# Nanobody mutants against a Microbacterium three-helix bundle

A helical surface that mixes charged and nonpolar side chains poses a chemical problem: a binder must cover greasy groups without stranding charges away from water. The target here, a three-helix bundle dimerization domain-containing protein from Microbacterium, intersperses many glutamates among its leucines and other hydrophobic residues. The binder is a 125-residue nanobody, whose main variable loops are CDR1, CDR2 and CDR3. All structures and binding effects described here are computed, and none is measured at the bench.

Target sequence, possibly one domain of the protein: MSATNPHDEYEALLYATERLLRRFPDVAEEAILQLIAGEVATFDHAKFRDYVPVLVEGRVRRQLQRTARGTAADTLLAS

Starting nanobody: QVQLQESGGGLVQAGGSLRLSCAASGHLSGVITMGWFRQAPGKEREFVGAIRLALGRTSYADSVKDRFTISRDNAKNTVYLEMNNLKPEDTAVYYCAASTLVSSEPTSTSDYAYWGQGTQVTVSS

Structure prediction before any mutation:
Amino acid sequence: MSATNPHDEYEALLYATERLLRRFPDVAEEAILQLIAGEVATFDHAKFRDYVPVLVEGRVRRQLQRTARGTAADTLLAS
Amino acid sequence: QVQLQESGGGLVQAGGSLRLSCAASGHLSGVITMGWFRQAPGKEREFVGAIRLALGRTSYADSVKDRFTISRDNAKNTVYLEMNNLKPEDTAVYYCAASTLVSSEPTSTSDYAYWGQGTQVTVSS
């Protein structure tokens, strides 16, 4: 298995972006793109980058899911 | 840091078809949209169409809608402009451009940070 090069990482990030956009169609495209860019930036110091796209996708997905649940949870807690 | 290389231009008879390619290389991080523009002699560069690379969502100028199709091959970092039913009015230098803007559809030249050298398309009657 060859090491990930910058083109492979970029391609994987595009596919991860596509999956997130399709899964959260009610969230603005620009908001999802900004979250992805922010998470990618947190890996600037990563020495081994093979998993960056997977980790970015996972982190953004959890943030989006938590925001949806947070709205519901806030309603229950505030009662 | 982004290099864009157009190819596929040439001379074609009215009613004909032509496919342009734009290969992207260099530091592609942050490129979200690829666009096509054209410039006829004595005119300003005008928007032709664009593609959001992640979903492949396209938009087109009214003058080319239903005749032109933009597609992408993300594995090759290449975008295509398929031009059908060409008219003499389509004669221009066609430019590929790349944008890093996350907001709304970039239709202005100022929305695009990177540009190719252009390829000539000439449609004879």

Numbering is sequential along each chain rather than by an antibody scheme. Every mutation is in the binder, and each mutant is built on and compared with the current lead. The starting nanobody, which has no reliably modelled position on the target, fills that role first.

## p.Leu28Ile, p.Arg52Lys and p.Val102Ser

With one mutation each in CDR1, CDR2 and CDR3, the predicted effect is negative. The first two preserve chemical class, while the third trades a nonpolar group for a hydroxyl. Neither parent nor mutant docks convincingly, so contacts cannot explain the difference. The starting design stays.

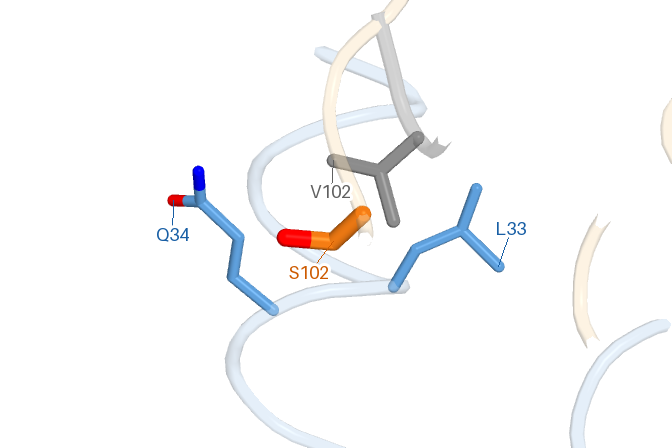
Binder p.Val102Ser near target Leu33 and Gln34, with the old side chain gray, the new one orange and target residues blue. Here and below, any dashes link polar atoms that lie close in one sampled model; the text follows the consensus of the predictions, so the two can differ.

## p.Gly26Arg, p.Val102Ile and p.Ser104Val

Adding a charge to CDR1 and nonpolar bulk to CDR3 has a negative predicted effect. The binding arrangement remains undefined, leaving no contacts to interpret, and the mutations are dropped.

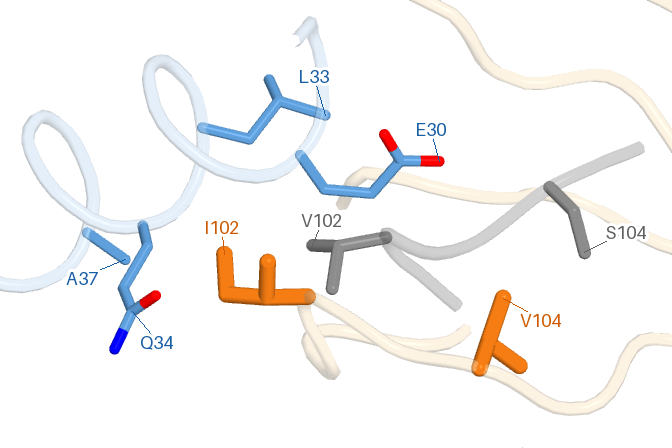
Binder p.Val102Ile and p.Ser104Val with target Glu30, Leu33, Gln34 and Ala37.

## p.Ser29Ile

The predicted effect of this single CDR1 mutation is strongly positive. A defined complex emerges, with binder Ile29 resting against target Glu9, Tyr10 and Leu13. Unlike the small, polar serine, isoleucine can cover an aromatic ring and neighboring aliphatic carbons, which probably anchors the loop. This mutant becomes the current lead.

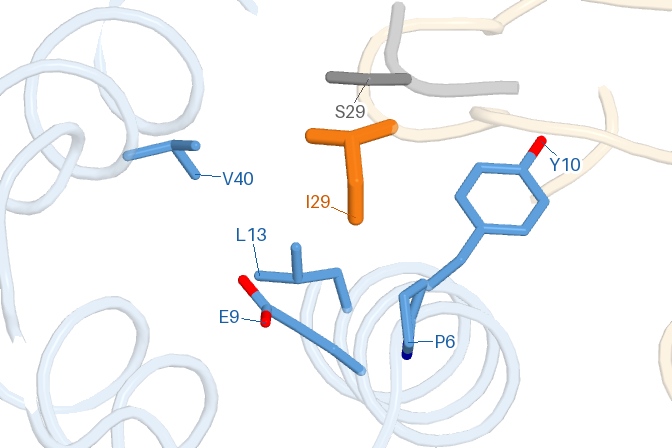
Binder p.Ser29Ile among target Pro6, Glu9, Tyr10, Leu13 and Val40.

## p.Leu28Ile, p.Ile29Phe and p.Arg52Lys

These CDR1 and CDR2 mutations have a strongly negative predicted effect. In the current lead, binder Leu28 lies against target Tyr10 beside the Ile29 contact, and binder Arg52 forms a salt bridge with target Glu29. The mutant has no dependable placement. Each mutation keeps hydrophobicity or charge, suggesting that shape also matters, although none can be singled out. All are discarded.

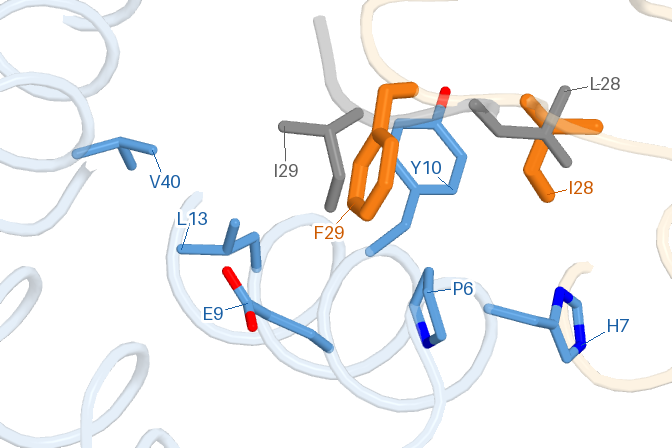
Binder p.Ile29Phe and p.Leu28Ile near target Glu9, Tyr10, Leu13 and Val40.

## p.Leu28Phe, p.Leu55Ile and p.Arg57Gly

For this CDR1 and CDR2 combination, the predicted effect is strongly negative. Before mutation, binder Leu28 meets target Tyr10, binder Leu55 lies across target Glu18, Leu21 and Arg22, and binder Arg57 pairs with target Glu29. Afterward, the complex is unresolved. Glycine cannot supply a salt bridge, but either reshaped leucine position could also be responsible. The current lead stands.

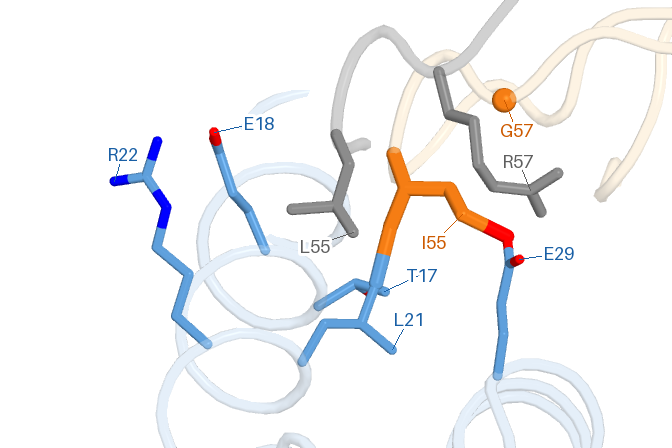
Binder p.Leu55Ile and p.Arg57Gly with target Glu18, Leu21, Arg22 and Glu29.

## p.Ile32Phe, p.Ser104Arg and p.Glu105Pro

Together, these CDR1 and CDR3 mutations give a positive predicted effect. Binder Ile32 reaches only target Leu33, whereas Phe32 also covers target Leu14 and Thr17. Binder positions 104 and 105 previously make no persistent contact; now Arg104 grazes target Glu30 and Pro105 sits against it. Binder Arg52 also gains a salt bridge to target Glu30 and packing against target Glu29.

The ring plausibly fills space between helices, while exchanging an acid for proline and adding a base should suit the nearby glutamates. The individual contributions are not separable, and all three mutations pass into the current lead.

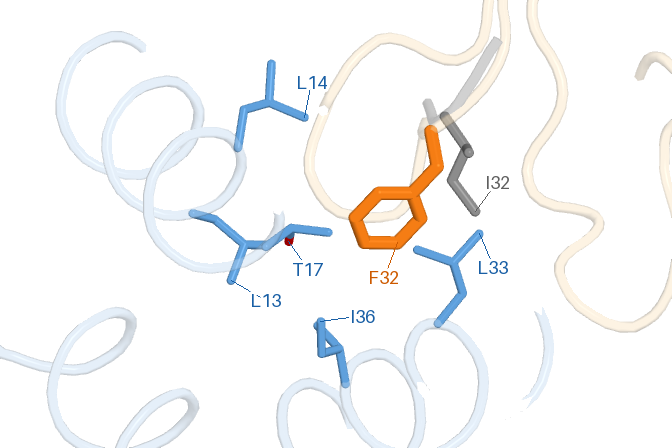
Binder p.Ile32Phe among target Leu13, Leu14, Thr17, Leu33 and Ile36.

## p.Ile29Leu, p.Phe32Tyr and p.Ala54Asp

A strongly negative predicted effect follows these CDR1 and CDR2 mutations. They alter the packing residues at binder positions 29 and 32, along with binder Ala54, which touches target Thr17 and Glu18. No credible complex remains. A buried tyrosine hydroxyl or an aspartate beside target Glu18 could be costly, as could the altered branching at position 29. None is retained.

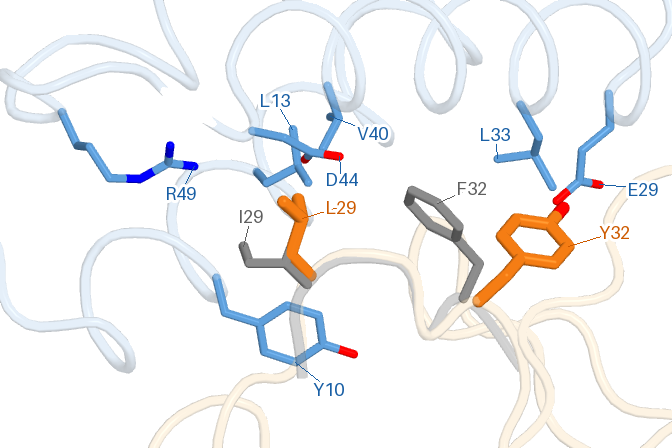
Binder p.Ile29Leu and p.Phe32Tyr, overlaid on the earlier design's pose, near target Tyr10, Leu13, Leu33 and Val40.

## p.Arg52Phe

Alone, this CDR2 mutation has a strongly negative predicted effect. Binder Arg52 forms salt bridges with target Glu29 and Glu30, whereas Phe52 settles against target Leu21 and Leu33. Binder Ala54 also loses target Glu18, and binder Val102 loses target Gln34. The new hydrophobic contacts apparently cannot replace arginine's pairing with the acidic patch, so arginine stays.

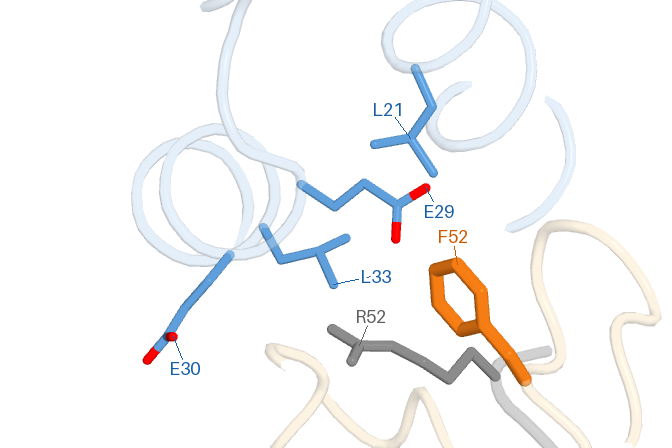
Binder p.Arg52Phe with target Leu21, Glu29, Glu30 and Leu33.

## p.Arg52Tyr, p.Ser103Leu and p.Pro105Tyr

The predicted effect is strongly negative for this CDR2 and CDR3 set, which is not kept. In the current lead, binder Ser103 brushes target Glu30 and Gln34, while binder Arg52 and Pro105 also engage Glu30. The mutant cannot be placed reliably. Loss of the charge at position 52 may suffice, as with phenylalanine, though the bulkier CDR3 could contribute.

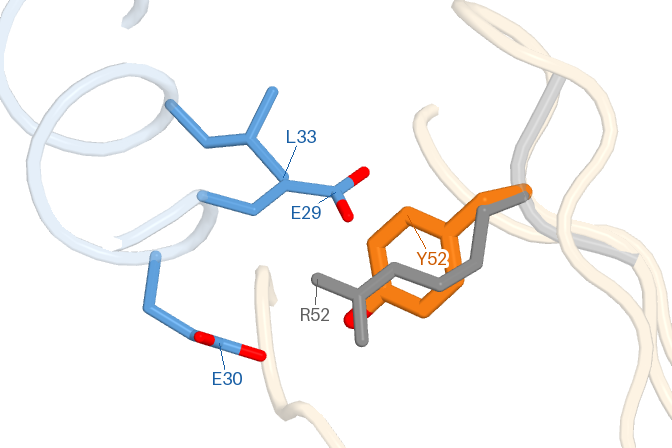
Binder p.Arg52Tyr, overlaid on the earlier design's pose, beside target Glu29, Glu30 and Leu33.

## p.Val31Leu, p.Ala54Gly and p.Val102Met

Spread over all three loops, these mutations have a strongly negative predicted effect. In the current lead, binder Val31 makes a backbone hydrogen bond to target Tyr10, Ala54 meets target Thr17 and Glu18, and Val102 meets target Leu33 and Gln34. The mutant lacks a settled position and is dropped. Longer side chains may crowd the interface while glycine loosens CDR2, but the cause is uncertain.

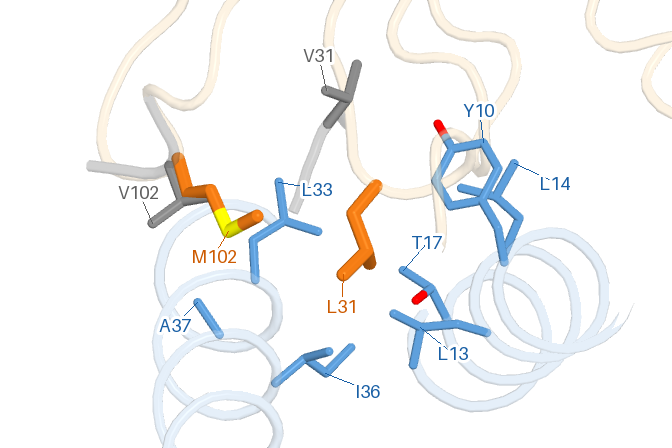
Binder p.Val102Met and p.Val31Leu, overlaid on the earlier design's pose, near target Tyr10, Leu13, Leu33 and Ala37.

## p.Leu53Val, p.Arg57Glu and p.Arg104Tyr

This CDR2 and CDR3 combination yields a strongly negative predicted effect. It shortens binder Leu53, which lies against target Leu14, reverses the charge paired with target Glu29, and removes the arginine skimming target Glu30. The docking becomes indeterminate. Repulsion between binder Glu57 and target Glu29 is a plausible contributor, though not tested alone. The current lead is unchanged.

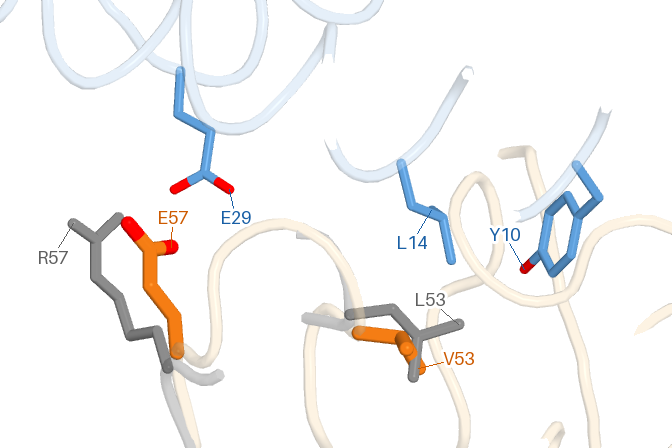
Binder p.Leu53Val and p.Arg57Glu, overlaid on the earlier design's pose, with target Tyr10, Leu14 and Glu29.

## p.Ile29Phe, p.Val31Ile and p.Ser103Gly

For these CDR1 and CDR3 mutations, the predicted effect is strongly negative. Binder Phe29 keeps isoleucine's partners and adds target Val40 and Val52. Binder Ile31 preserves the backbone bond to target Tyr10, while Gly103 grazes target Glu30 but no longer Gln34. Elsewhere, binder Phe32 gains target Leu13 and binder Arg52 gains target Leu33.

However, binder Arg52 loses its salt bridge to target Glu29, and binder Ala54 leaves target Glu18. Extra bulk in CDR1 may shift the nanobody at the expense of CDR2. The mutant is set aside.

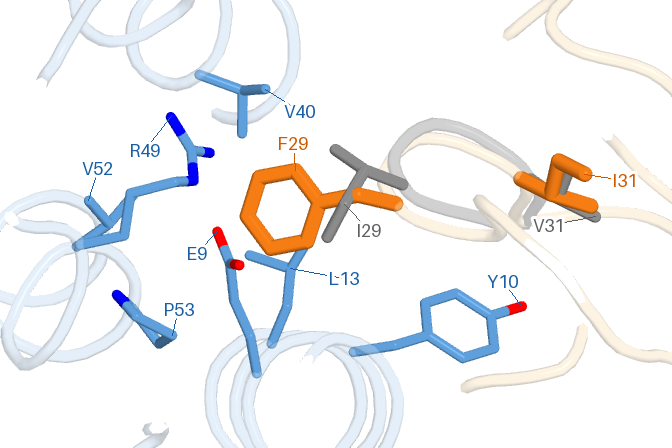
Binder p.Ile29Phe and p.Val31Ile near target Glu9, Tyr10, Leu13, Val40 and Val52.

## p.Leu55Phe

The predicted effect of this lone CDR2 mutation is strongly negative. Binder Leu55 nestles against target Leu21 and Arg22, but with phenylalanine no trustworthy complex forms in the model. Hydrophobicity alone seems insufficient, perhaps because a rigid ring fits this surface poorly. Leucine is kept.

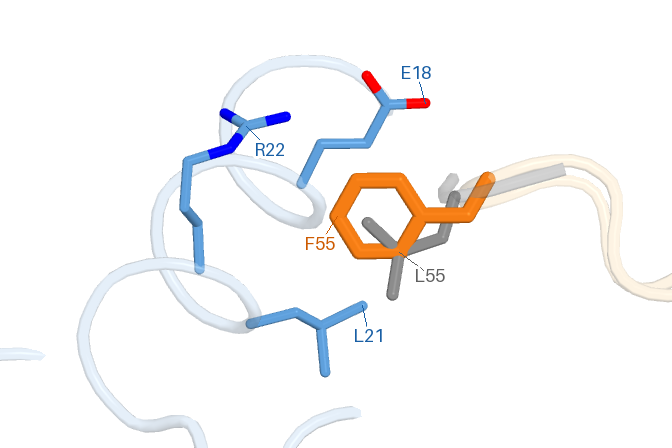
Binder p.Leu55Phe beside target Glu18, Leu21 and Arg22.

## p.Leu28Ala, p.Val31Ile and p.Arg52Ile

Combining these CDR1 and CDR2 mutations produces a strongly negative predicted effect, and they are rejected. Binder Leu28 and Val31 both engage target Tyr10 in the current lead, whereas the mutant has no defined interface. Alanine offers less surface to that ring, and isoleucine at binder position 52 cannot pair with target Glu29 or Glu30. Either loss could matter.

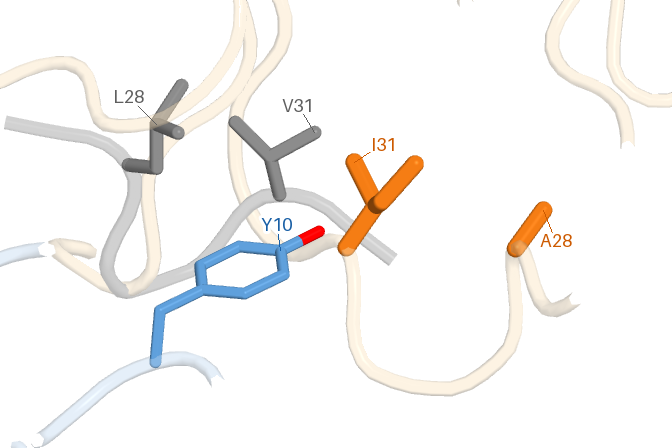
Binder p.Val31Ile and p.Leu28Ala around target Tyr10.

## p.Leu55Phe, p.Arg57Phe and p.Val102Pro

Here, across CDR2 and CDR3, the predicted effect is strongly negative. The replaced residues contact target Leu21 and Arg22, Glu29, and Leu33 and Gln34, respectively, and the mutant's placement is uncertain. Because p.Leu55Phe alone is already disruptive, little can be inferred about the other two mutations. None goes forward.

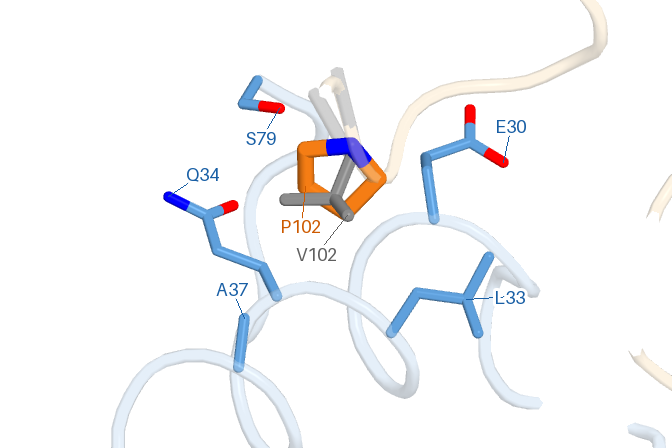
Binder p.Val102Pro near target Glu30, Leu33, Gln34 and Ala37.

## p.Leu55Lys

Lysine at this CDR2 position has a strongly negative predicted effect. Leucine's contacts with target Leu21 and Arg22 give way to an unresolved complex. Although target Glu18 is nearby, the new charge may be repelled by Arg22. Together with the phenylalanine result, this suggests a need for a compact nonpolar side chain, and leucine stays.

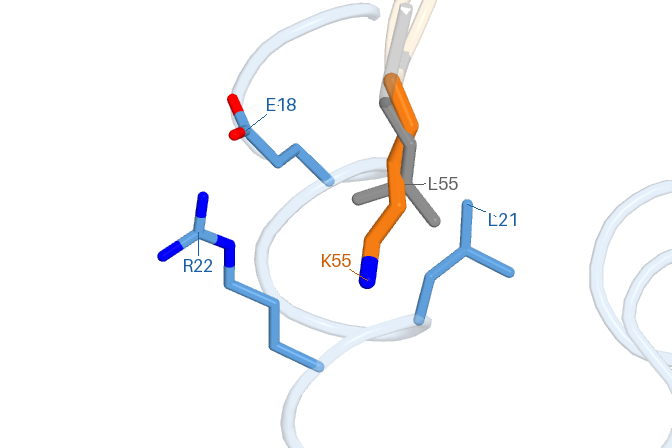
Binder p.Leu55Lys with target Glu18, Leu21 and Arg22.

## p.Val102Ala

Trimming this CDR3 side chain has a negative predicted effect. Binder Ala102 still touches target Leu33 and Gln34, and binder Ser103 now rests on Gln34. However, binder Phe32 trades target Leu14 and Thr17 for Ala37, and binder Arg52 no longer packs against target Glu29. Valine, which is retained, may act partly by holding neighboring loops in register.

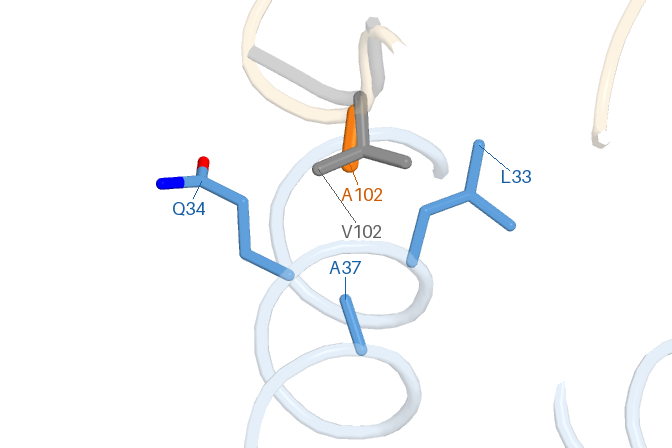
Binder p.Val102Ala beside target Leu33, Gln34 and Ala37.

## p.Ile29Val, p.Ser103Thr and p.Thr107Val

The predicted effect of these CDR1 and CDR3 mutations is positive. Binder Val29 contacts target Val40 in place of Glu9, Tyr10 and Leu13. Binder Thr103 lies against target Gln34, which serine only brushes, while position 107 makes no lasting contact before or after. Binder Arg52 keeps its salt bridges but loses packing against target Glu29.

Threonine's extra methyl group may improve the fit, and valine preserves isoleucine's branching next to the backbone, but the contacts do not clearly explain the gain. All three mutations enter the current lead.

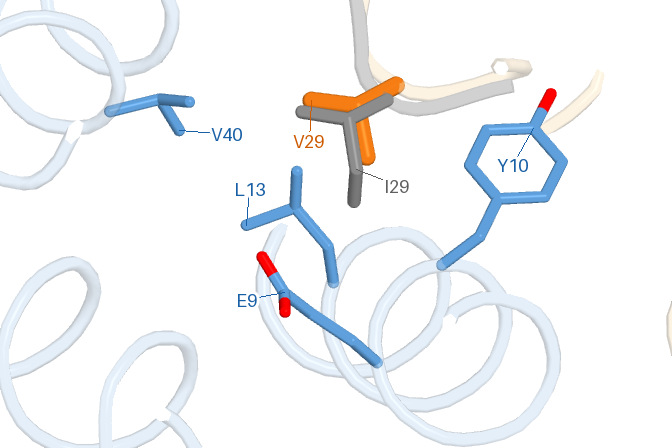
Binder p.Ile29Val with target Glu9, Tyr10, Leu13 and Val40.

## p.Phe32Ile, p.Arg104Ser and p.Pro105Arg

Two reversions and a new CDR3 arginine give a strongly negative predicted effect. In CDR1, binder Ile32 retains target Leu33 but loses Leu14 and Thr17. Binder Arg105 lacks proline's contact with target Glu30, and binder Arg52 loses its salt bridge there.

The gains apparently do not compensate: a backbone hydrogen bond from binder Ser104 to target Glu30, and packing of binder Val102 on that glutamate and of binder Leu55 on target Glu18. Adding a base near an acid evidently does not guarantee pairing. The current lead is retained.

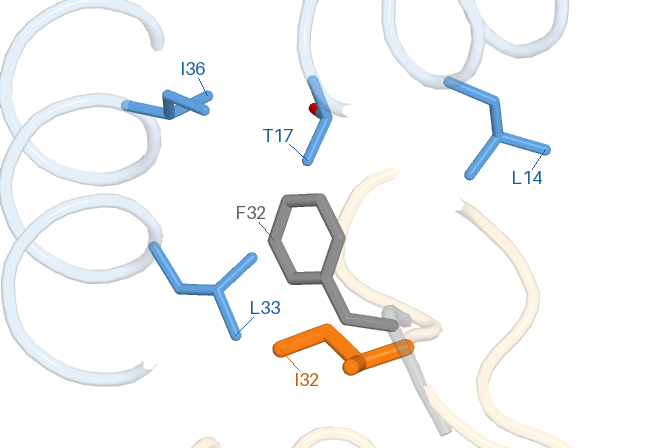
Binder p.Phe32Ile among target Leu14, Thr17, Leu33 and Ile36.

## The resulting nanobody

The best design overall carries p.Ser29Val, p.Ile32Phe, p.Ser103Thr, p.Ser104Arg, p.Glu105Pro and p.Thr107Val. Its interface is modelled with confidence, and its predicted binding is far better than that of the starting nanobody.

Final sequence: QVQLQESGGGLVQAGGSLRLSCAASGHLVGVFTMGWFRQAPGKEREFVGAIRLALGRTSYADSVKDRFTISRDNAKNTVYLEMNNLKPEDTAVYYCAASTLVTRPPVSTSDYAYWGQGTQVTVSS

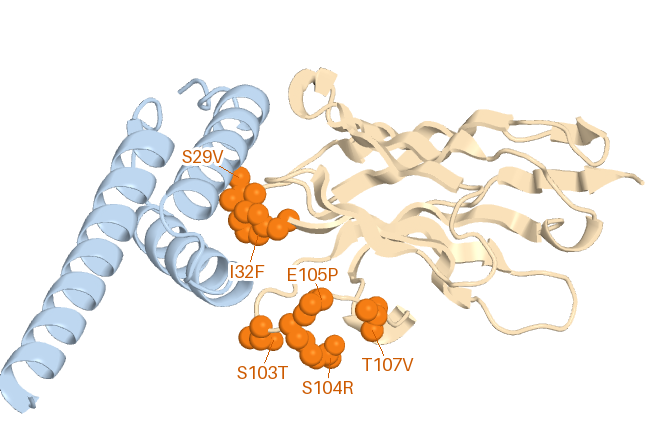
The whole final complex, with the target pale blue, the binder pale orange and side chains that differ from the start as orange spheres.

## What this target wants

The predictions favor closely fitted nonpolar packing beside a pair of binder arginines. In CDR1, that means isoleucine or valine at position 29, with Phe32 spanning target Leu14, Thr17 and Leu33. Binder Leu28, the Val31 backbone and framework Asn77 engage target Tyr10, while binder Leu53 and framework Asn74 meet target Leu14.

In CDR2, the models favor a small Ala54 against target Thr17, Leu55 against target Leu21 and Arg22, Arg52 paired with target Glu29 and Glu30, and Arg57 paired with Glu29. In CDR3, Val102 covers target Leu33 and Gln34, with Thr103 on Gln34 and Pro105 on Glu30.

Single mutations give the firmest evidence, arguing against serine at binder position 29, phenylalanine at 52, phenylalanine or lysine at 55, and alanine at 102. Combined mutations suggest, less securely, avoiding an aromatic ring at 29 and acidic side chains facing the target's glutamates. Added contacts are not favored when they come at the cost of the salt bridges or the packing around binder Phe32.